The starting design is an antibody Fv that sits against a helix and a nearby loop of its target, an HTH cro/C1-type domain-containing protein from Eubacteriales. Its heavy chain (HC) does most of the touching, with help from the light chain (LC).

Target: METITTGKRLKALREDRGLSQSQLAKKADINSRVLQTYEQDDRDIAGAKLKTLLKVCVALECRLEDIVTDDETLALIAAYNRR

Starting design: VH: QVQLPESGPRLVKPSETLSLTCSVSGESISNSLAQWTWIRQHPGKGLEWIGNIRHSGNSNYSPSLKTRLTISIDTSKNQFYLRLNSATAADTAVYYCARSRLVFTEIHGYASIMDVWGQGTTVTVSS VL: DIVMTQSPLSLPVTPGEPASISCRSSQSLVDSDNINRLDWYLQKPGQSPQLLIYLASVRASGVPDRFSGSGSGTYFTLKISRVEAEDVGVYYCMQSLDMPRTFGQGTKVEIK

This is the structural model for those sequences.
Amino acid sequence: METITTGKRLKALREDRGLSQSQLAKKADINSRVLQTYEQDDRDIAGAKLKTLLKVCVALECRLEDIVTDDETLALIAAYNRR
Amino acid sequence: QVQLPESGPRLVKPSETLSLTCSVSGESISNSLAQWTWIRQHPGKGLEWIGNIRHSGNSNYSPSLKTRLTISIDTSKNQFYLRLNSATAADTAVYYCARSRLVFTEIHGYASIMDVWGQGTTVTVSS
Amino acid sequence: DIVMTQSPLSLPVTPGEPASISCRSSQSLVDSDNINRLDWYLQKPGQSPQLLIYLASVRASGVPDRFSGSGSGTYFTLKISRVEAEDVGVYYCMQSLDMPRTFGQGTKVEIK
Repeated sequence: METITTGKRLKALREDRGLSQSQLAKKADINSRVLQTYEQDDRDIAGAKLKTLLKVCVALECRLEDIVTDDETLALIAAYNRR
Repeated sequence: QVQLPESGPRLVKPSETLSLTCSVSGESISNSLAQWTWIRQHPGKGLEWIGNIRHSGNSNYSPSLKTRLTISIDTSKNQFYLRLNSATAADTAVYYCARSRLVFTEIHGYASIMDVWGQGTTVTVSS
Repeated sequence: DIVMTQSPLSLPVTPGEPASISCRSSQSLVDSDNINRLDWYLQKPGQSPQLLIYLASVRASGVPDRFSGSGSGTYFTLKISRVEAEDVGVYYCMQSLDMPRTFGQGTKVEIK
């Protein structure tokens, strides 16, 4: 069984915060069409530039592990947090 | 185990402020997937959603209460609060705190569910 | 605000028999992903509410399979296939599509 995608997690968090795609794009200072491609899973936000991913997490007031789904990346985040 | 005990005065005089505290134990209130929620239940009636707050301080209020309502959060104390000004007898109810949590599911994508509730505290507004 | 209306408001039952509760909403509860944002709660006597069903038909963890939810759009049903004594209490539907969240009036299920 597949886990929910990064795009669907991103959409869920955005809607849970009551933000439109354009509102989140403005708040995160990123391109609205690029945000759209992340939510549609056309591009994986977990592979975006670190600054882009962090800007989105700051705007959503969430953690990296709320969006990323890959077990290896989650393990690295956990290891990083233990430093 | 996450628990949400409510506390505060049981009796509030008309025109005074109803103030309640929800103490969160068993997890950090800074949970980014949570909306910390107040619900009330009037005598002999059903449940009424009052409002919620996130760890960031962002809140949503029931439109019927919005002008009198403040919900606040103190992440250092792991608590969130209800303040309802200008109380009337219509505010007499059992008050619950609850955690509404974003869950991800493979079949339906995601849901926001109130999966943990406090035990409830009765507040009476009376002379 | 989305108005939620339950029927019946009182439901006396005989243990072992089925029970059915309906919930109607003043507008469709279908979101942009075609998901029905309707939840059911049970409040047993002297207890806080507990989640039974979410997204119209998904049972919460630990909820017995005699409980089932169905429906779509503006009309939803909770069914108990064989009522047990522990199932008494007040059942509430709640819409989770829009803010503010709104509940039905409740259906009191009791043993006759």

Numbering is sequential along each chain, and residues without an HC or LC label belong to the target. CDR-H3 lies across Ile4, Arg9, Ala12, Leu13, Glu15 and Asp16, while CDR-H1 and CDR-H2 meet Asp16, Arg17, Glu61, Cys62 and Asp66. CDR-L1 reaches Lys11. All structures and binding outcomes here are predictions, with no affinity measurements behind them.

The first variant combines HC Ser32→Asn, HC Leu33→Asn and LC Asp33→Tyr. The serine hydrogen-bonds to Arg17 and Asp66 and touches Cys62, the leucine rests against Asp66, and the aspartate forms a salt bridge with Lys11. Predicted affinity falls sharply. The model finds no reliable placement for the variant, so its contacts cannot explain the loss.

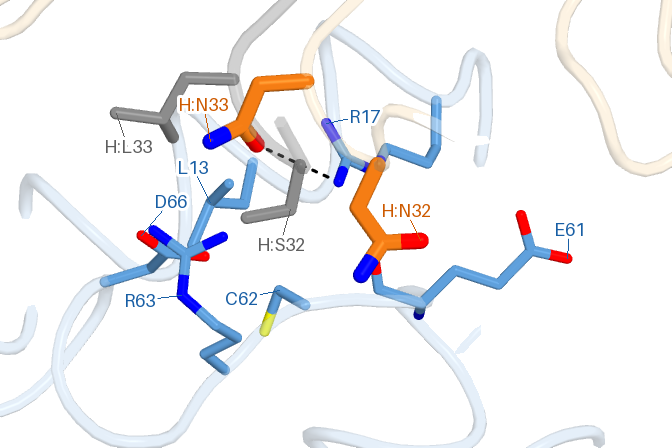
HC Ser32→Asn and HC Leu33→Asn near Arg17, Cys62 and Asp66, with old side chains gray, new ones orange and target residues blue. Here and below, any dashes link polar atoms that lie close in one sampled model; a bond that most other predictions lack is treated as absent in the text.

Again from the starting design come HC Leu33→Lys, HC Phe104→Trp and LC Ser32→Lys. The leucine contacts Asp66, the phenylalanine covers Ile4, Arg9 and Ala12, and the serine grazes Lys11 and Glu15. The predicted effect is negative. HC Trp104 keeps the same partners and LC Lys32 pairs with Glu15, but HC Lys33 only brushes Leu13 and Asp66. Looser packing may outweigh the new salt bridge.

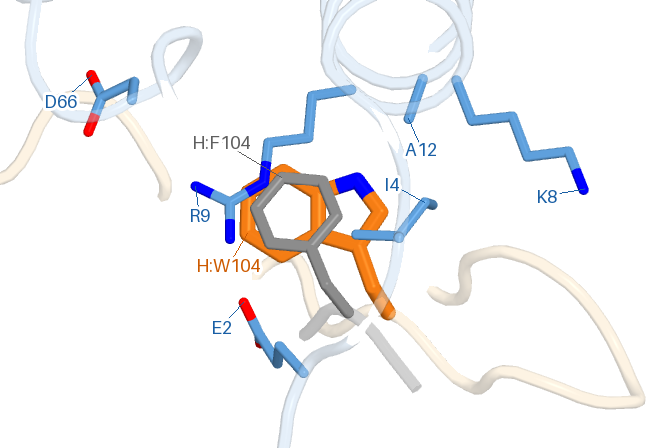
HC Phe104→Trp beside Ile4, Arg9 and Ala12.

HC Gln35→Lys changes a CDR-H1 residue that hydrogen-bonds to Asp16. Predicted affinity rises, and this becomes the working design. The lysine forms a salt bridge with Asp16 and a hydrogen bond to its backbone, while HC Arg54 leaves Asp16 to pair with Glu61. Giving each carboxylate its own positive partner probably explains the gain.

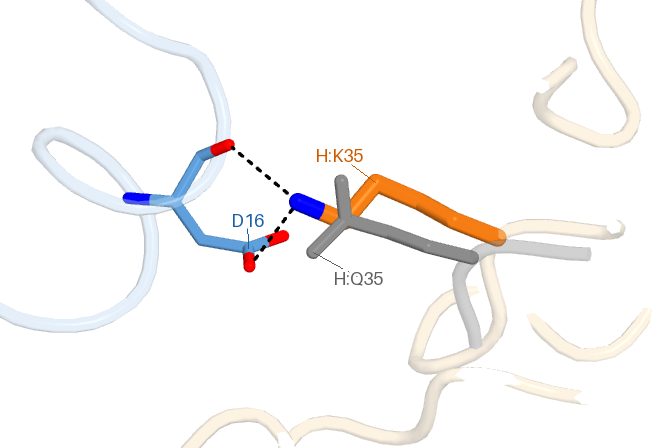
HC Gln35→Lys beside Asp16.

HC Asn58→Thr alters a CDR-H2 residue that now only skims Glu61. The predicted effect is neutral, and the mutation is not kept. Threonine makes equally scant contact.

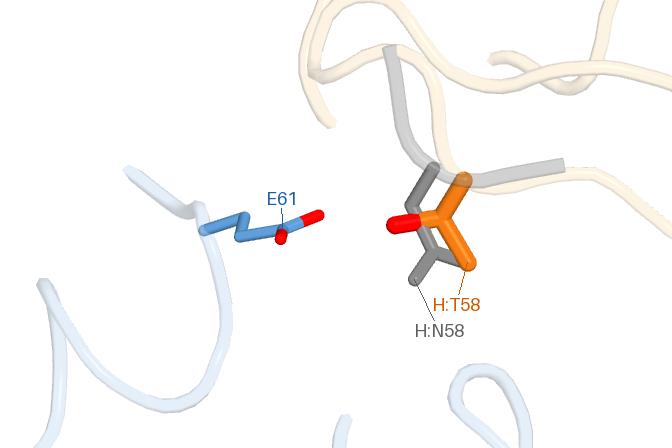
HC Asn58→Thr near Glu61.

LC Met99→Leu replaces a CDR-L3 residue with no lasting target contact. Predicted affinity holds about level, so methionine stays. Leucine does not engage the target either.

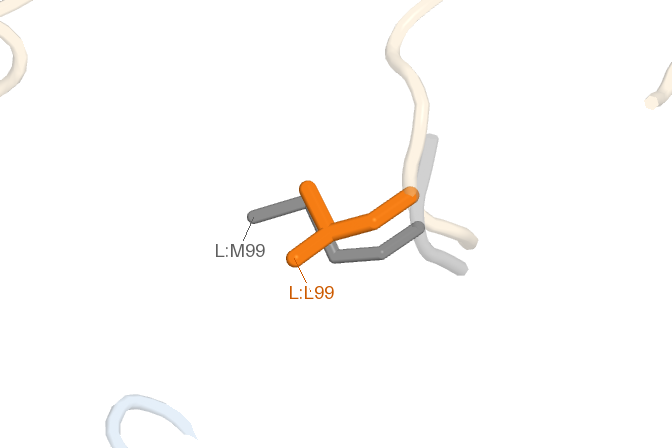
LC Met99→Leu, with no target residue close enough to draw.

The next variant carries HC Ser32→His, HC His55→Asn and HC Ser56→Thr. The first residue touches Arg17, Cys62 and Asp66, while the others hydrogen-bond to Glu61, the histidine to its backbone. By the model, this variant is less likely to bind. HC His32 adds packing against Arg63 but loses the Asp66 hydrogen bond, and both bonds to Glu61 disappear. Together, these polar losses may account for the decline.

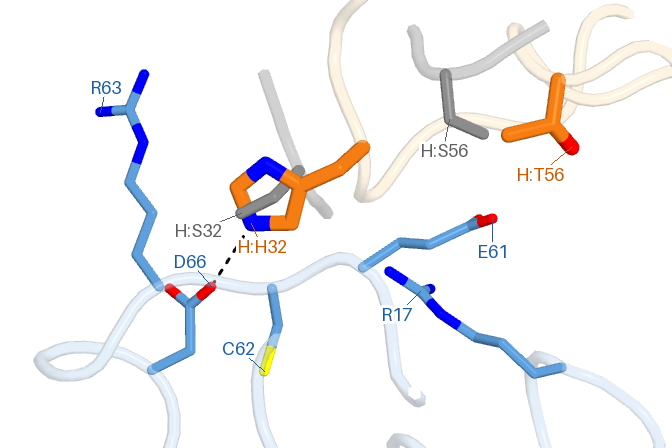
HC Ser32→His and HC Ser56→Thr near Arg17, Glu61, Arg63 and Asp66.

HC His55→Tyr is paired with HC Thr105→Leu. The histidine bonds to the Glu61 backbone, and the threonine, in CDR-H3, has no consistent partner. The predicted effect is positive, and both mutations join the working design. HC Tyr55 lightly touches Glu61 and Cys62, and HC Leu105 brushes Ile4. Such faint contacts do not explain the gain, although the histidine's bond is evidently dispensable.

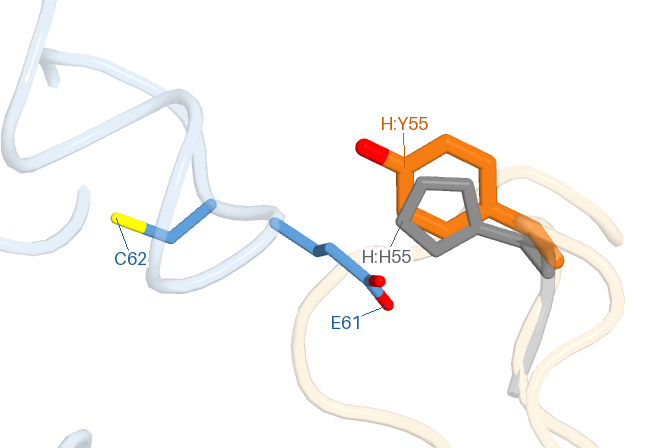
HC His55→Tyr beside Glu61 and Cys62.

In CDR-H2, HC Arg54→Leu, HC Ser56→Thr and HC Asn58→Thr are made together. The arginine pairs with Glu61 but lies against the like-charged Arg17. The serine hydrogen-bonds to Glu61, which the asparagine hardly reaches. Predicted affinity rises, and all three are carried forward.

HC Leu54 packs against Arg17 and Glu61, and both threonines touch and hydrogen-bond to Glu61. Elsewhere, HC Tyr55 settles against Arg63 and HC Ser112 bonds to Asp16, while HC Lys35 loses its backbone bond. Relieving repulsion while keeping Glu61 supplied with donors probably helps. The threonines have each appeared before without benefit, so the mutations may depend on one another.

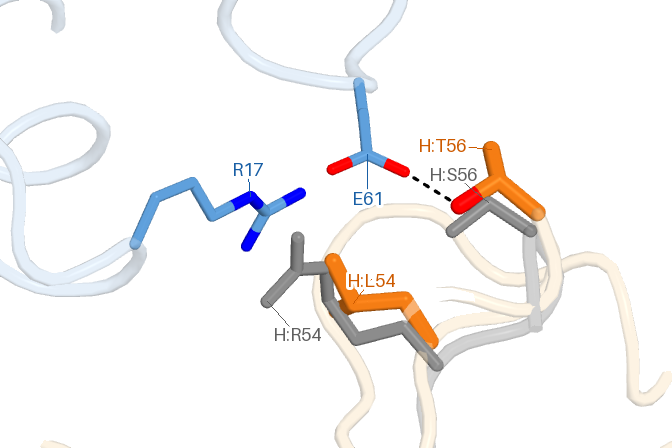
HC Arg54→Leu and HC Ser56→Thr beside Arg17 and Glu61.

Another variant combines HC Leu33→Met, HC Tyr110→Phe and LC Asp33→Tyr. The leucine meets Asp66, the tyrosine lies on Ala12 and hydrogen-bonds to Glu15, and the aspartate pairs with Lys11. Predicted affinity falls. HC Met33 touches Leu13 and Asp66, HC Phe110 keeps its packing, and LC Tyr33 lies against Lys11 and Glu15. These contacts may not repay the lost hydrogen bond and salt bridge.

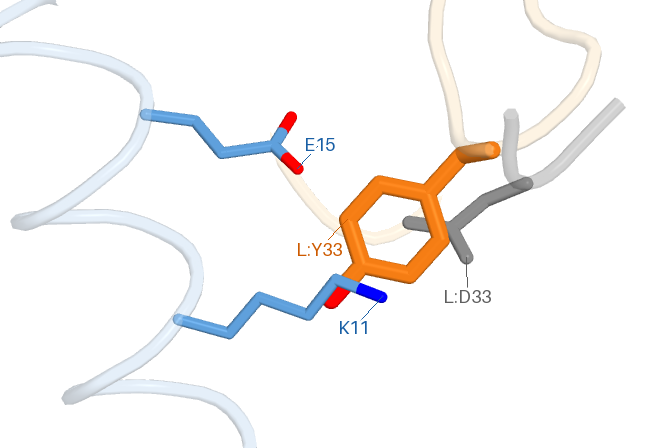
LC Asp33→Tyr beside Lys11 and Glu15.

HC Tyr55→Phe, HC Phe104→Leu and LC Asp33→Asn change the residues facing, respectively, Arg63, the patch of Ile4, Arg9 and Ala12, and Lys11. The predicted effect is roughly neutral, and the working design stands. HC Phe55 still meets Arg63, but HC Leu104 retains only Arg9, and HC Ser112 releases Asp16. LC Asn33 hydrogen-bonds to Lys11 and Glu15, ending the repulsion between aspartate and Glu15. Gains and losses may cancel.

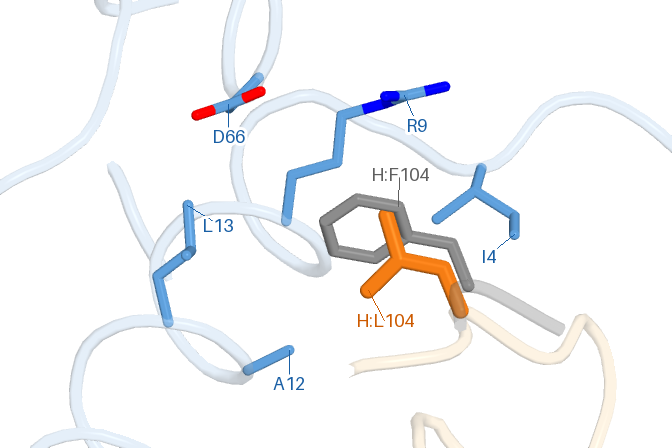
HC Phe104→Leu near Ile4, Arg9 and Ala12.

Next come HC Thr56→Ile, HC Ser112→Thr and LC Asp33→Trp, at residues that bond to Glu61, Asp16 and Lys11, respectively. The model makes this variant less likely to bind. HC Thr112 preserves its bond, and LC Trp33 spreads over Lys8, Lys11 and Ala12 and bonds to Glu15. However, the Lys11 salt bridge is gone, HC Ile56 cannot hydrogen-bond through its side chain, and neighboring packing on Glu61 and Arg63 weakens. A loosened CDR-H2 is one plausible cause.

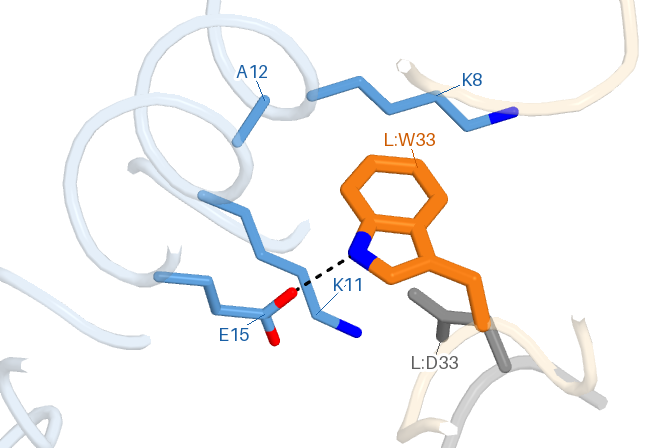
LC Asp33→Trp beside Lys8, Lys11, Ala12 and Glu15.

HC Leu33→Asn, HC Trp36→Tyr and HC Thr56→Arg replace the leucine on Asp66, a tryptophan with no stable target contact and a donor to Glu61. Predicted affinity drops steeply. HC Asn33 just grazes Leu13 and Asp66, and HC Tyr36 stays out of contact. HC Arg56 touches Glu61 without forming a salt bridge. Weaker contacts in both loops may contribute, as may disturbed packing within the antibody.

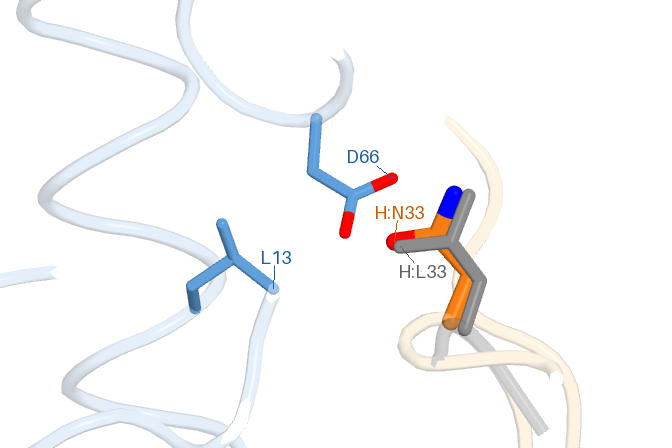
HC Leu33→Asn near Leu13 and Asp66.

HC Leu33→Asp changes only the leucine resting on Asp66. The predicted effect is strongly negative. The aspartate gains a salt bridge with Arg9 but sits close to the like-charged Asp66, and HC Ser112 loses its bond to Asp16. Repulsion and the loss of nonpolar packing probably outweigh the new ion pair.

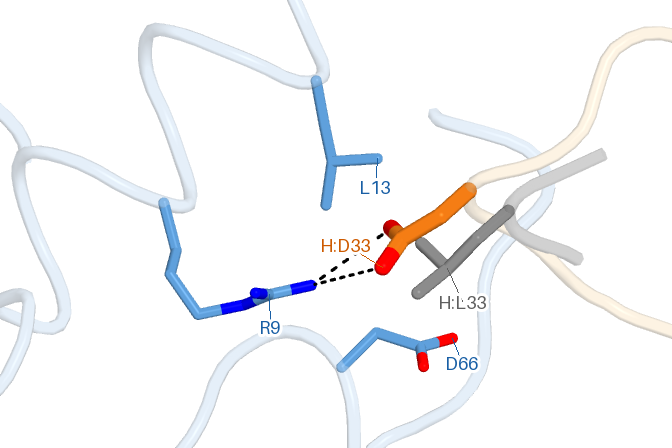
HC Leu33→Asp near Arg9, Leu13 and Asp66.

HC Leu33→Ile and HC Thr58→Ile alter the contact with Asp66 and a hydrogen bond to Glu61. By the model, the variant is far less likely to bind. Both isoleucines still touch those partners, but that bond is lost, along with contacts from HC Ser32 to Cys62 and HC Ser112 to Asp16. New bonds to the target backbone apparently do not compensate. The missing hydroxyl or altered branching in CDR-H1 could be responsible.

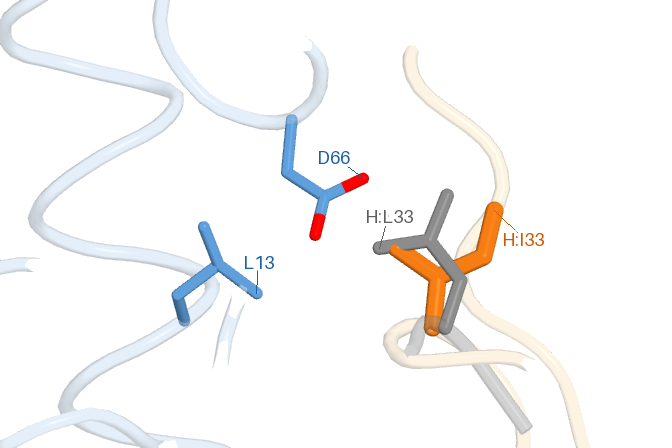
HC Leu33→Ile beside Leu13 and Asp66.

HC Leu54→Tyr enlarges the residue lying against Arg17 and Glu61. Predicted affinity falls. Tyrosine keeps Arg17 and hydrogen-bonds to the Asp16 backbone, but gives up Glu61. The smaller leucine seems to fit this space better.

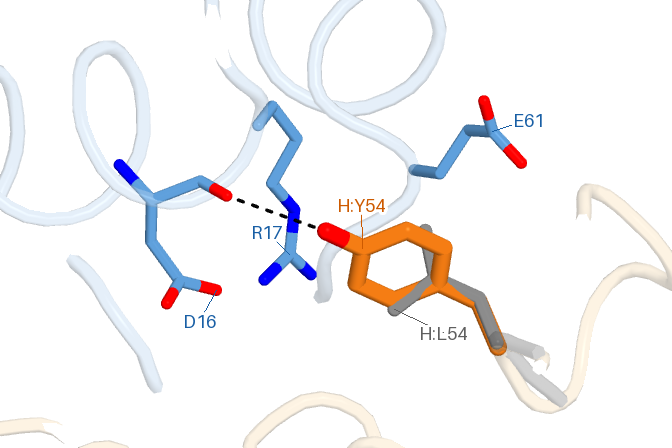
HC Leu54→Tyr among Asp16, Arg17 and Glu61.

HC Leu33→Arg, HC Thr58→Phe and HC Phe104→Trp change the residues meeting Asp66, Glu61 and the patch around Arg9. The predicted effect is large and negative. HC Arg33 forms a salt bridge with Asp66 and HC Trp104 keeps the old contacts, but HC Phe58 cannot hydrogen-bond to Glu61, and HC Leu54 loses touch with that residue. The added bulk may disrupt the fit.

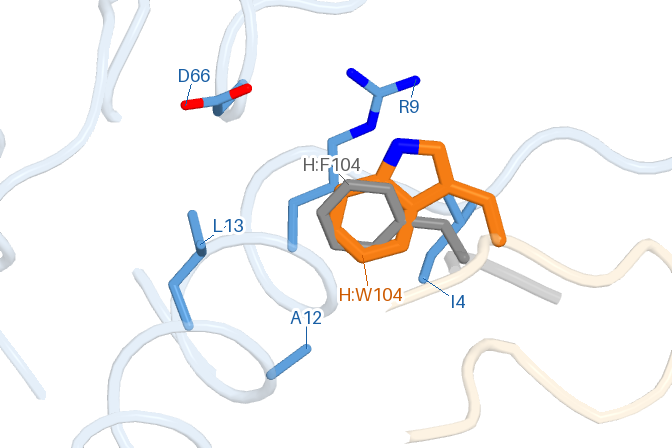
HC Phe104→Trp near Ile4, Arg9 and Ala12.

The best design overall carries HC Gln35→Lys, HC Arg54→Leu, HC His55→Tyr, HC Ser56→Thr, HC Asn58→Thr and HC Thr105→Leu. Its interface is confidently modelled, and its predicted affinity is far above that of the starting design.

Final design: VH: QVQLPESGPRLVKPSETLSLTCSVSGESISNSLAKWTWIRQHPGKGLEWIGNILYTGTSNYSPSLKTRLTISIDTSKNQFYLRLNSATAADTAVYYCARSRLVFLEIHGYASIMDVWGQGTTVTVSS VL: DIVMTQSPLSLPVTPGEPASISCRSSQSLVDSDNINRLDWYLQKPGQSPQLLIYLASVRASGVPDRFSGSGSGTYFTLKISRVEAEDVGVYYCMQSLDMPRTFGQGTKVEIK

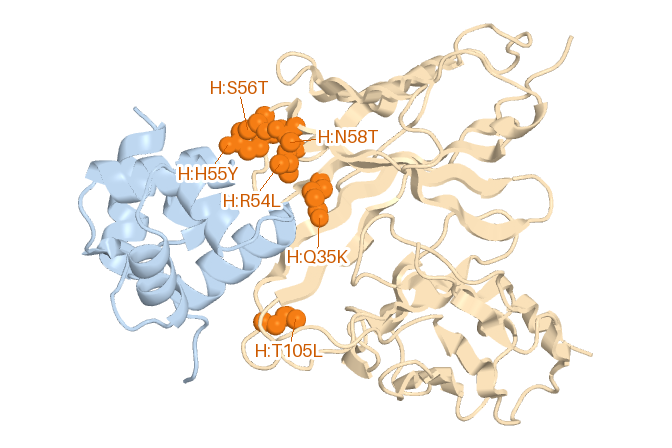
The final complex, with the target pale blue, the binder pale orange and side chains that differ from the start as orange spheres.

For this target, the predictions favor lysine at HC 35 to pair with Asp16, small hydroxyl donors at HC 56 and 58 for Glu61, and leucine at HC 54 beside Arg17. An aromatic ring at HC 55 suits Arg63. They also favor keeping HC Ser32 and HC Leu33 at Asp66: every variant replacing that leucine fares worse, although only aspartate is tested alone. HC Leu102, HC Phe104 and HC Tyr110 cover the helix from Arg9 to Asp16, while LC 33 appears best kept small and polar beside Lys11 and Glu15. The predictions disfavor negative charge next to Asp66, tyrosine at HC 54, and trading the hydroxyls around Glu61 for bulk.